Substitutions in a nanobody against ribosomal protein L29

The target is 50S ribosomal protein L29 from Coriobacteriia: MSADSAEAATRLAAYDAFARDVRSELAQTGERMERLRSQGKVKSATYRQLFAIRSILRDIDRRLAERGL

The starting nanobody, numbered sequentially along its chain rather than by an antibody scheme, is: QVQLQESGGGLVQAGGSLRLSCAASGRPISSYAMGWFRQAPGKEREFVAAISRNGKTTKYVDSVKGRFTISRDNSKNTVYLEMNSLKPEDTAVYYCGAGFGLGAYVYNPELILYWGQGTQVTVSS

Predicted complex (target, then binder):
């Protein structure tokens, strides 16, 4: 395997890791929001911040899915 | 999962300097916005400094601006906090935290995904 091929494989792994991170973070936002909801804290600053984060992650996830990723 | 370990704390005279390190293992810190927090006895954990994934954006609590510098070296999987002109009020356990990769709201400790164990900094008068 040439040095250029190894660099390409490294870049591909980084992109795959990014996609997995987006999905992991999306799951974590959902879990934290559900916990806060069960505690009656849907008007908290933390809940609103998670809502904003989830919205952005959903958009990124949709764009990944549109490309078959 | 990310494991974070702080080091570099200790006892220092007022006006002195310390450099804290936060070594990460498990996953690359390039996936996370990173922050430093501190907790003095009897007080809540408070935000100190944050740095974006690529290192180009930083944020500081007002009380440390101009004295503390956060930096990161993604190739060494490590985050740093250089603390200068230390004051007794800076005495606390310092924690490293990894937040959502978007970097938003990293100053909110409730949005930190992974925490380190903490390192004690004591500034004597």
């Amino acid at each position: 395997m040439s040095a250029d091929s190894a660099e390409a494989a490294t870049r591909l792994a980084a992109y795959d890791a990014f996609a997995r991170d987006v999905r992991s973070e999306l799951a974590q936002t959902g879990e934290r929001m559900e916990r806060l909801r069960s505690q009656g804290k849907v008007k908290s600053a933390t809940y609103r911040q998670l809502f904003a984060i989830r919205s952005i992650l959903r958009d990124i996830d949709r764009r990944l899915a549109e490309r078959g990723l | 999962q990310v494991q974070l370990q702080e080091s570099g704390g200790g006892l220092v005279q007022a006006g002195g300097s310390l450099r804290l390190s936060c070594a990460a293992s498990g996953r690359p810190i390039s996936s996370y916005a990173m922050g430093w927090f501190r907790q003095a006895p009897g007080k809540e954990r408070e935000f100190v400094a944050a740095i974006s994934r690529n290192g180009k954006t930083t944020k500081y609590v007002d009380s440390v601006k101009g004295r503390f510098t956060i930096s990161r070296d993604n190739s060494k999987n490590t985050v740093y906090l250089e603390m200068n002109s230390l004051k007794p009020e800076d005495t606390a356990v310092y924690y490293c935290g990894a937040g959502f990769g978007l970097g938003a709201y990293v100053y909110n400790p409730e949005l930190i995904l992974y925490w380190g164990q903490g390192t004690q900094v004591t500034v004597s008068s």

Every structure and outcome here is a computed prediction, with nothing measured in a laboratory.

Problem 1. The starting nanobody is the first working design. What do Arg27Ser in CDR1 and Leu102Phe in CDR3 do together?

Solution. The variant is expected to be a much weaker binder. Arg27 forms a salt bridge with target Asp21, and Leu102 rests against target Ile56 and Leu57. Serine cannot supply the charge and phenylalanine may be too bulky, but with no reliable pose for the variant, neither can be singled out.

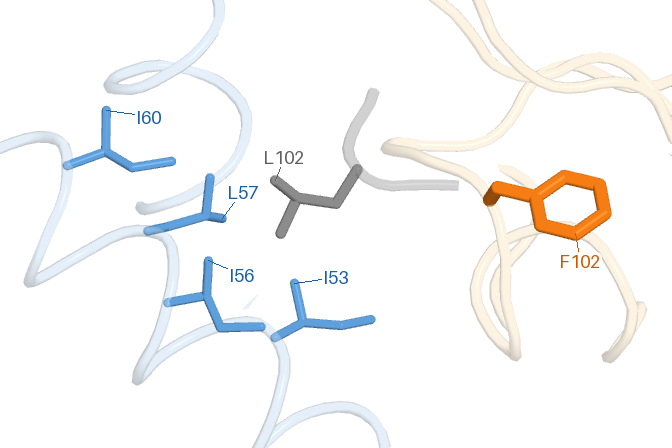
Leu102Phe laid onto the earlier pose, with the old side chain gray, the new one orange, and target Ile53, Ile56, Leu57 and Ile60 blue. The close-ups each come from a single predicted structure, whose polar contacts are dashed; a bond that most other predictions lack is treated as absent in the text.

Problem 2. How does the nanobody fare with Phe100Glu and Tyr105Phe, both in CDR3?

Solution. Predicted binding falls steeply, and the variant cannot be placed with confidence. Phe100 lies against target Glu25, Thr29, Leu50 and Ile53, while Tyr105 covers target Gln49 and Ile53. Glutamate would bring negative charge to a partly greasy, partly acidic surface, although the lost tyrosine hydroxyl could also matter.

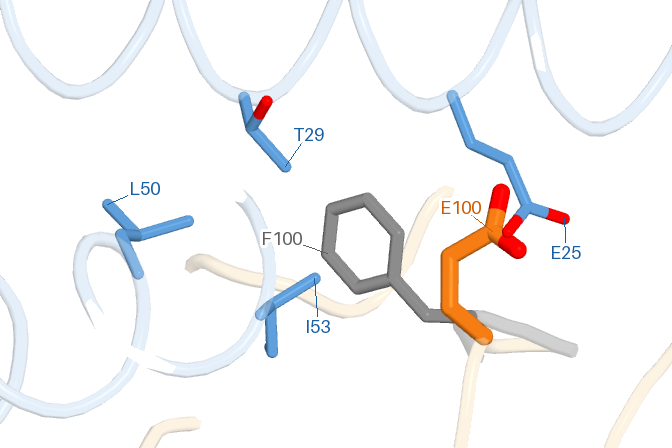
Phe100Glu laid onto the earlier pose, beside target Glu25, Thr29, Leu50 and Ile53.

Problem 3. What follows from Phe100Leu alone?

Solution. A far weaker binder is expected, with no dependable pose. Leucine is still hydrophobic, so that property is evidently insufficient. The broad, flat ring probably spans the surface from target Glu25 to Ile53 better than a shorter, branched side chain can.

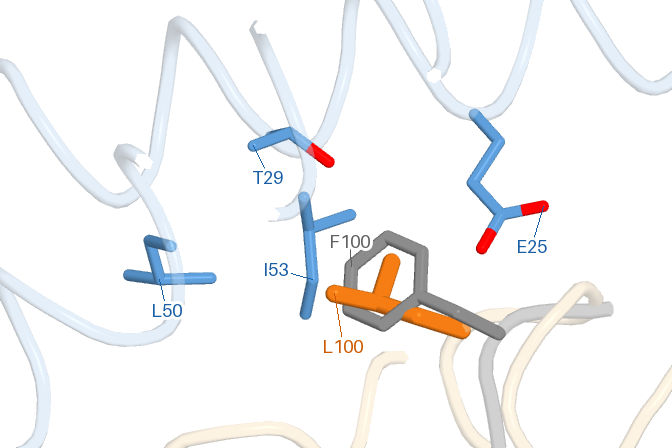
Phe100Leu with target Glu25, Thr29, Leu50 and Ile53.

Problem 4. What is the effect of Glu110Asp with Tyr114Val, toward the end of CDR3?

Solution. This variant is expected to be a weaker binder. Glu110 leans on target Thr46 and hydrogen-bonds to it, and its backbone bonds to target Arg32. Tyr114 only grazes target Gln28. The shorter aspartate may fall short of Thr46, or valine may support the loop poorly, but the pose is too uncertain to tell.

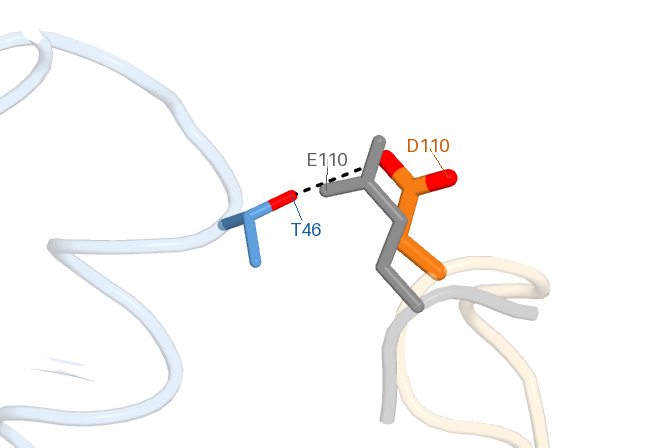
Glu110Asp beside target Thr46.

Problem 5. What happens with Arg27Tyr in CDR1?

Solution. The prediction is for much weaker binding, and no trustworthy pose emerges. Tyrosine is large and can donate a hydrogen bond, but it cannot form a salt bridge with target Asp21. Losing that pairing is the likely cost.

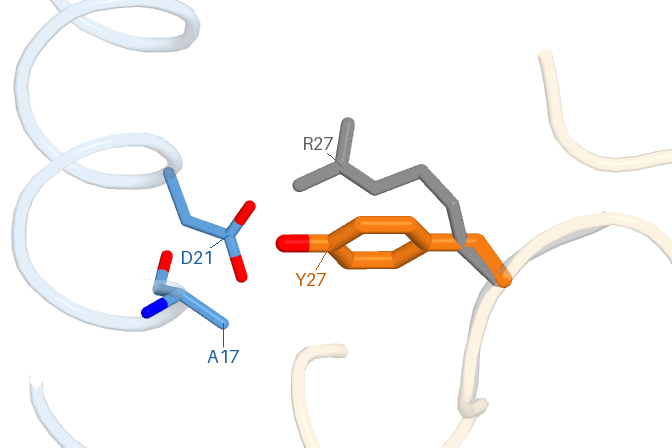
Arg27Tyr laid onto the earlier pose, near target Ala17 and Asp21.

Problem 6. How does Asn108Tyr in CDR3 compare with the working design?

Solution. It is expected to bind far more weakly. The compact amide of Asn108 hydrogen-bonds to target Thr46 and Gln49. The variant's placement is unresolved, but an aromatic ring plausibly crowds this spot and carries its hydroxyl beyond those partners.

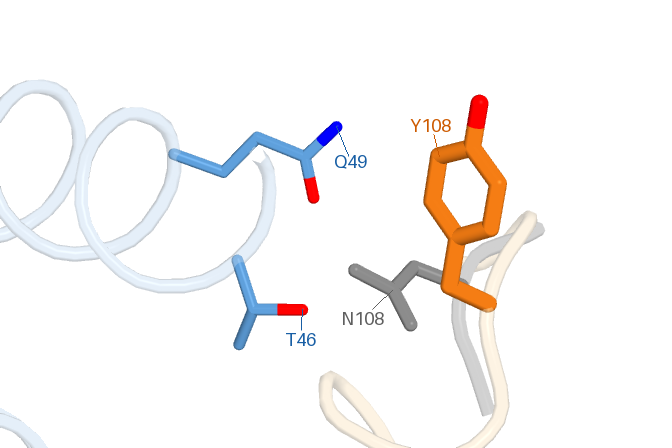
Asn108Tyr laid onto the earlier pose, with target Thr46 and Gln49.

Problem 7. What comes of Tyr105Gly and Leu113His in CDR3?

Solution. Together they give a much weaker predicted binder, without a settled pose. Glycine removes the ring that covers target Gln49 and Ile53 and may loosen the loop. Histidine puts a polar ring where Leu113 meets target Gln28. Either could be responsible.

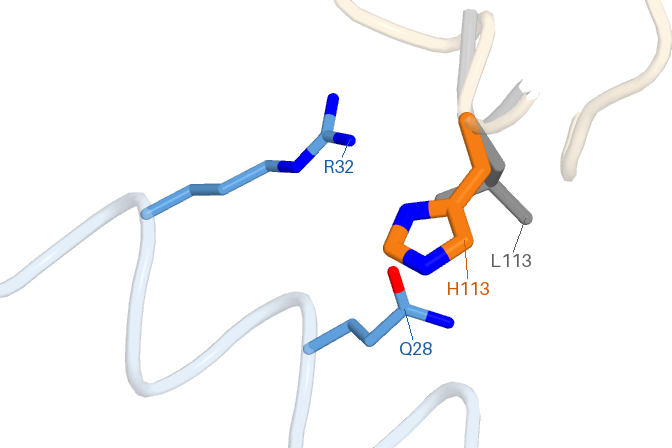
Leu113His laid onto the earlier pose, near target Gln28 and Arg32.

Problem 8. What if the same loop receives Glu110Tyr and Leu113Asp?

Solution. Expected binding drops sharply. Tyrosine replaces the carboxylate that bonds to target Thr46, and aspartate gives up leucine's nonpolar contact with target Gln28. Moving the negative charge along the loop apparently does not compensate, though no reliable model shows what either new residue touches.

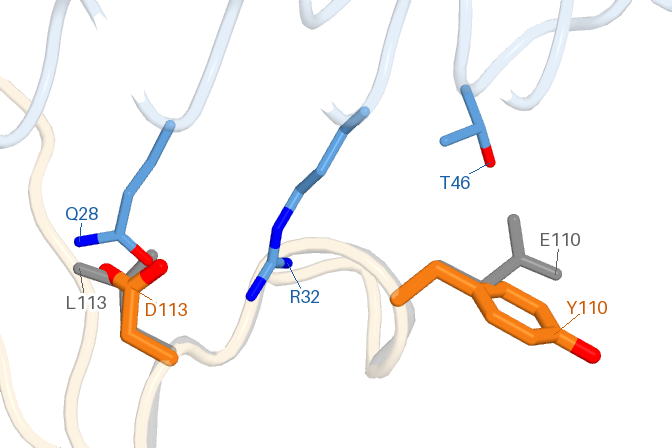
Leu113Asp and Glu110Tyr laid onto the earlier pose, with target Gln28, Arg32 and Thr46.

Problem 9. How do Phe100Tyr and Tyr105Ile in CDR3 change the prediction?

Solution. The variant is expected to be a far weaker binder, and its pose is uncertain. Position 100 keeps its ring but adds a hydroxyl, which needs room and a partner near target Glu25 and Thr29. Position 105 loses the flat face it presents to target Gln49. Their effects cannot be separated.

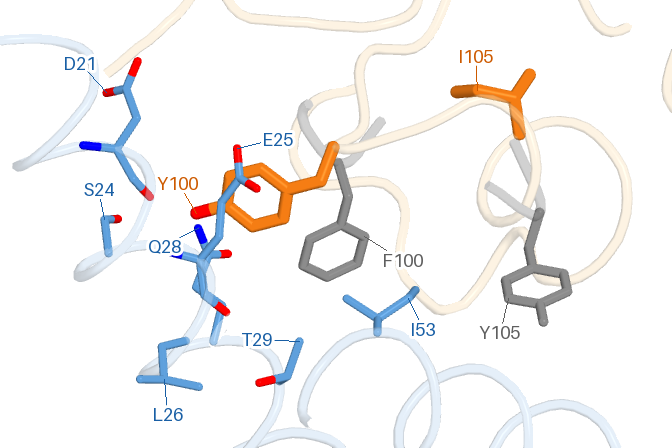
Phe100Tyr and Tyr105Ile laid onto the earlier pose, with target Asp21, Ser24, Glu25, Leu26, Gln28, Thr29 and Ile53.

Problem 10. What does Phe100Ala do by itself?

Solution. Much weaker binding is predicted, with no convincing pose. A methyl group can cover little of the surface around target Thr29, Leu50 and Ile53. Together with Phe100Leu, this suggests that the ring's size and shape anchor the loop.

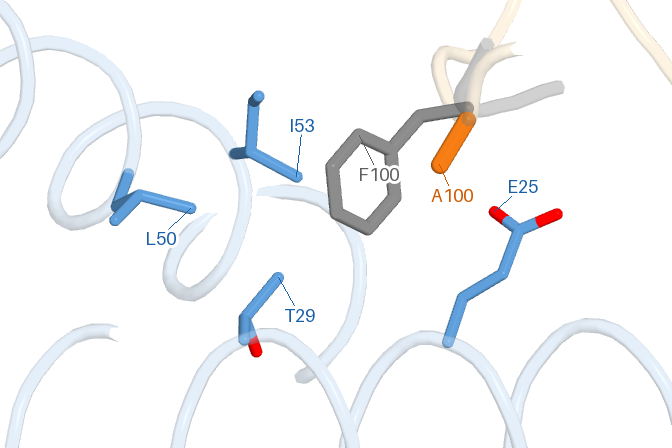
Phe100Ala laid onto the earlier pose, beside target Glu25, Thr29, Leu50 and Ile53.

Problem 11. What results from Gly101Asn and Tyr105Arg in CDR3?

Solution. A weaker binder is expected. Gly101 just brushes target Glu25, and a side chain there may restrict the loop's turn. Arginine exchanges the ring lying on target Gln49 and Ile53 for a flexible, charged group. Both explanations are tentative, since the variant has no dependable placement.

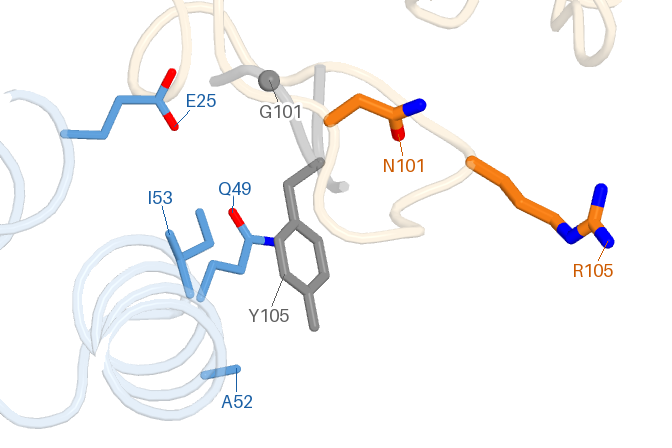
Tyr105Arg and Gly101Asn laid onto the earlier pose, with target Glu25, Gln49, Ala52 and Ile53.

Problem 12. Where do Asn108Thr and Ile112Val, both in CDR3, leave the nanobody?

Solution. It is expected to be a stronger binder, and this variant becomes the working design. Thr108 keeps the hydrogen bond to target Thr46 but drops the one to Gln49. Val112 retains the backbone bond to target Arg32, which needs no particular side chain.

Elsewhere, Phe100 gains contact with target Gln28 and Arg32, and Leu111 with target Thr46, while Tyr105 leaves target Ile53. The slightly smaller side chains may let the loop settle more snugly, but neither substitution can claim the gain alone.

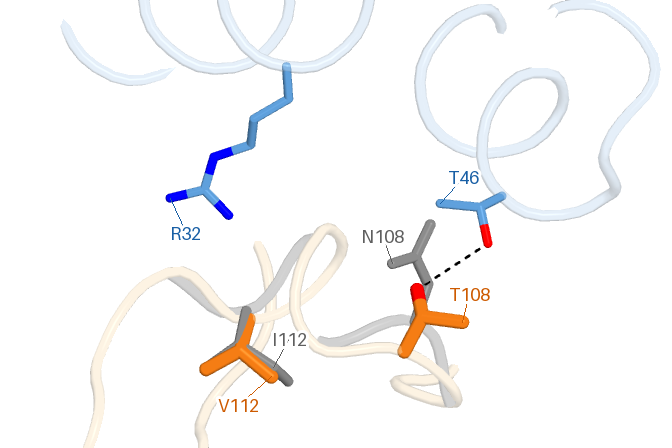
Asn108Thr and Ile112Val with target Arg32 and Thr46, the old binder laid onto the new pose.

Problem 13. With Thr108 and Val112 in place, what does Arg27Lys in CDR1 do?

Solution. The result is expected to be a much weaker binder, and its pose is unreliable. Lysine keeps the positive charge, so charge alone seems inadequate for target Asp21. Arginine's longer reach and flat guanidinium group, which can engage both carboxylate oxygens, may explain why serine, tyrosine and lysine variants all fall behind.

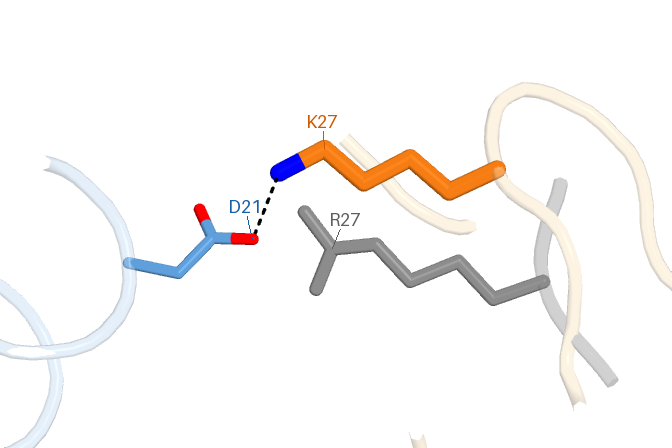
Arg27Lys beside target Asp21.

Problem 14. What is the outcome of Phe100Tyr with Leu102Glu in CDR3?

Solution. Predicted binding is far weaker, and no firm pose is found. The hydroxyl enters the close-fitting site of Phe100, which now extends to target Gln28 and Arg32, while glutamate replaces the leucine on target Ile56 and Leu57. Tyr100 also appears in Problem 9, which casts suspicion on it, but neither variant isolates it.

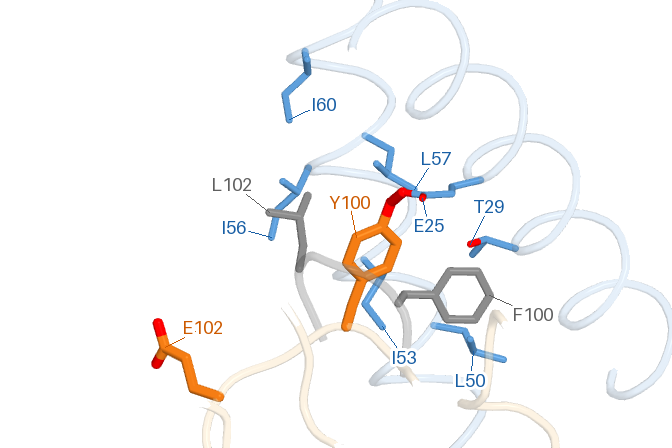
Phe100Tyr and Leu102Glu with target Glu25, Thr29, Leu50, Ile53, Ile56, Leu57 and Ile60.

Problem 15. How does the working design respond to Phe100Leu and Gly103Asp in CDR3?

Solution. The variant is expected to be a weaker binder. Leu100 touches target Ile53 and Leu57, abandoning the ring's contacts with Glu25, Gln28, Thr29, Arg32 and Leu50. Gly103 skims target Ile53, whereas Asp103 makes no lasting contact, and Leu102 loses target Leu57.

New hydrogen bonds link binder Gln1 to target Asp21 and Ser24, and binder Tyr32 to target Glu25. These apparently do not repay the lost packing, though Asp103 may share the blame.

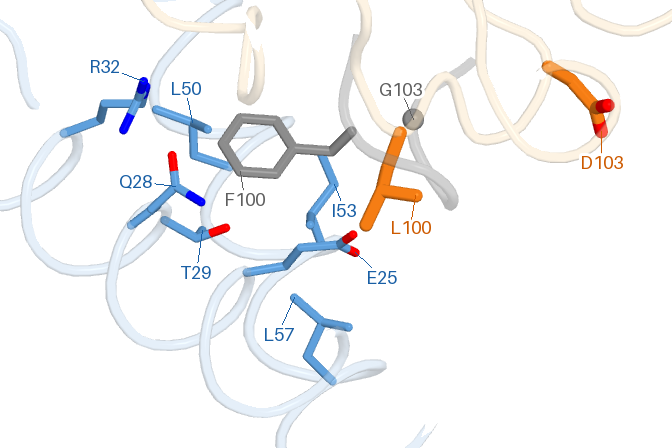
Phe100Leu and Gly103Asp with target Glu25, Gln28, Thr29, Arg32, Leu50, Ile53 and Leu57.

Problem 16. What does Tyr32Arg in the binder's CDR1 do?

Solution. A stronger binder is expected, and the substitution is carried forward. In the working design, Tyr32 has no consistent contact with the target, whereas arginine forms a salt bridge with target Glu25. As this is the only change, the gain plausibly comes from placing a long, positive side chain opposite that acid, one helical turn from Asp21.

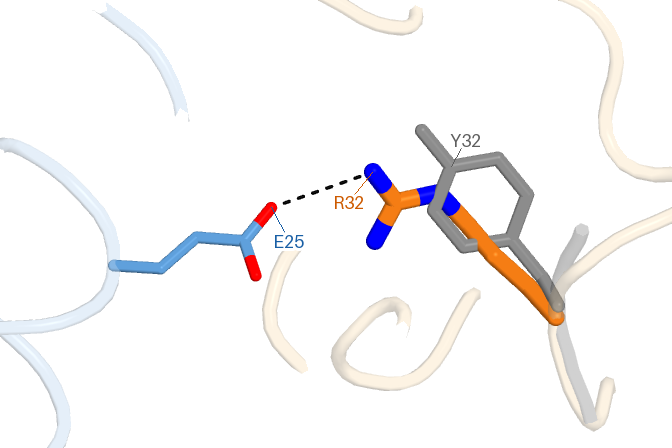
Binder Tyr32Arg beside target Glu25.

Problem 17. With binder Arg32 included, what do Lys56Gly in CDR2 and Leu102Glu in CDR3 do?

Solution. This variant is expected to be a stronger binder and becomes the working design. Binder position 56 makes no steady contact before or after. Glu102 lies against target Ile53, Ile56 and Leu57 as leucine does, presumably through its methylene groups, but brings its charge close to the like charge of target Glu25. Phe100 also loses target Leu50.

These contacts do not explain the gain, and either substitution could be its source. Glu102 is at least tolerated here, which adds to the suspicion of Tyr100 in Problem 14, although the backgrounds differ.

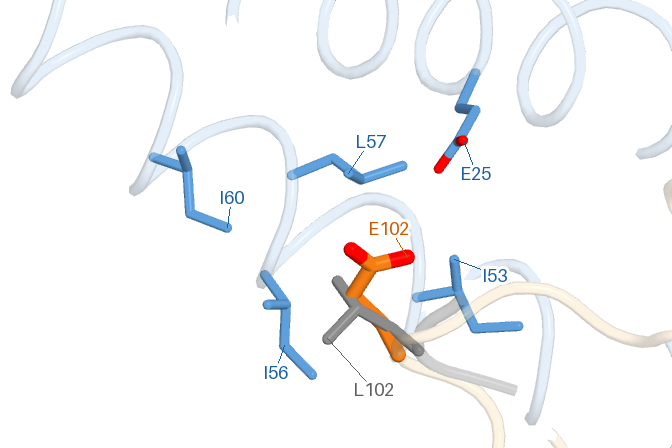
Leu102Glu with target Glu25, Ile53, Ile56, Leu57 and Ile60.

The best design overall carries Tyr32Arg, Lys56Gly, Leu102Glu, Asn108Thr and Ile112Val. It has a confidently modelled interface and is expected to be a much stronger binder than the starting nanobody.

Its sequence is: QVQLQESGGGLVQAGGSLRLSCAASGRPISSRAMGWFRQAPGKEREFVAAISRNGGTTKYVDSVKGRFTISRDNSKNTVYLEMNSLKPEDTAVYYCGAGFGEGAYVYTPELVLYWGQGTQVTVSS

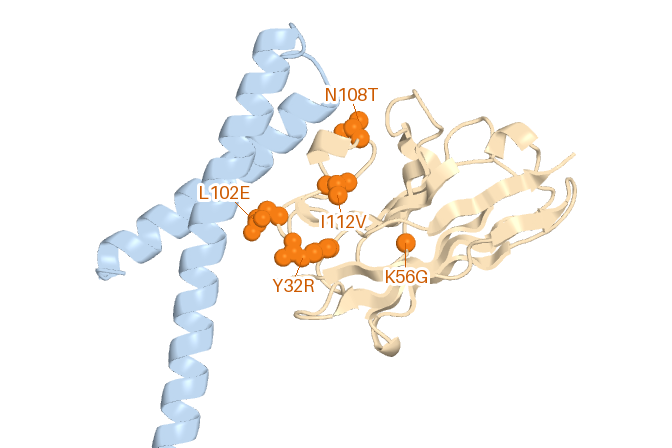
The final complex, with the target pale blue, the binder pale orange, and side chains that differ from the start as orange spheres.

On this helical target, the predictions favor a CDR3 anchored by Phe100, whose ring finally rests on target Glu25, Thr29, Arg32 and Ile53. They also favor arginine at binder position 27, paired with target Asp21. Arginine at binder position 32 helps when introduced, although its bridge to target Glu25 is not among the final model's main contacts.

Around the anchor, position 102 appears to need a chain that can lie along target Ile53, Ile56 and Leu57, as leucine and glutamate do. Tyr105 covers target Gln49 and bonds to the backbone of Ala45, while a small polar residue at 108 bonds to target Thr46. Leu111 rests on target Thr46, Gln49 and Leu50, Leu113 meets target Glu25, and the backbones of Glu110 and Val112 hold target Arg32.

The predictions most clearly disfavor shrinking Phe100, replacing Arg27 even with lysine, and placing a bulky ring at 108. Replacing Tyr105, Glu110 or Leu113, or making position 100 more polar, also looks risky, though that evidence comes only from paired substitutions.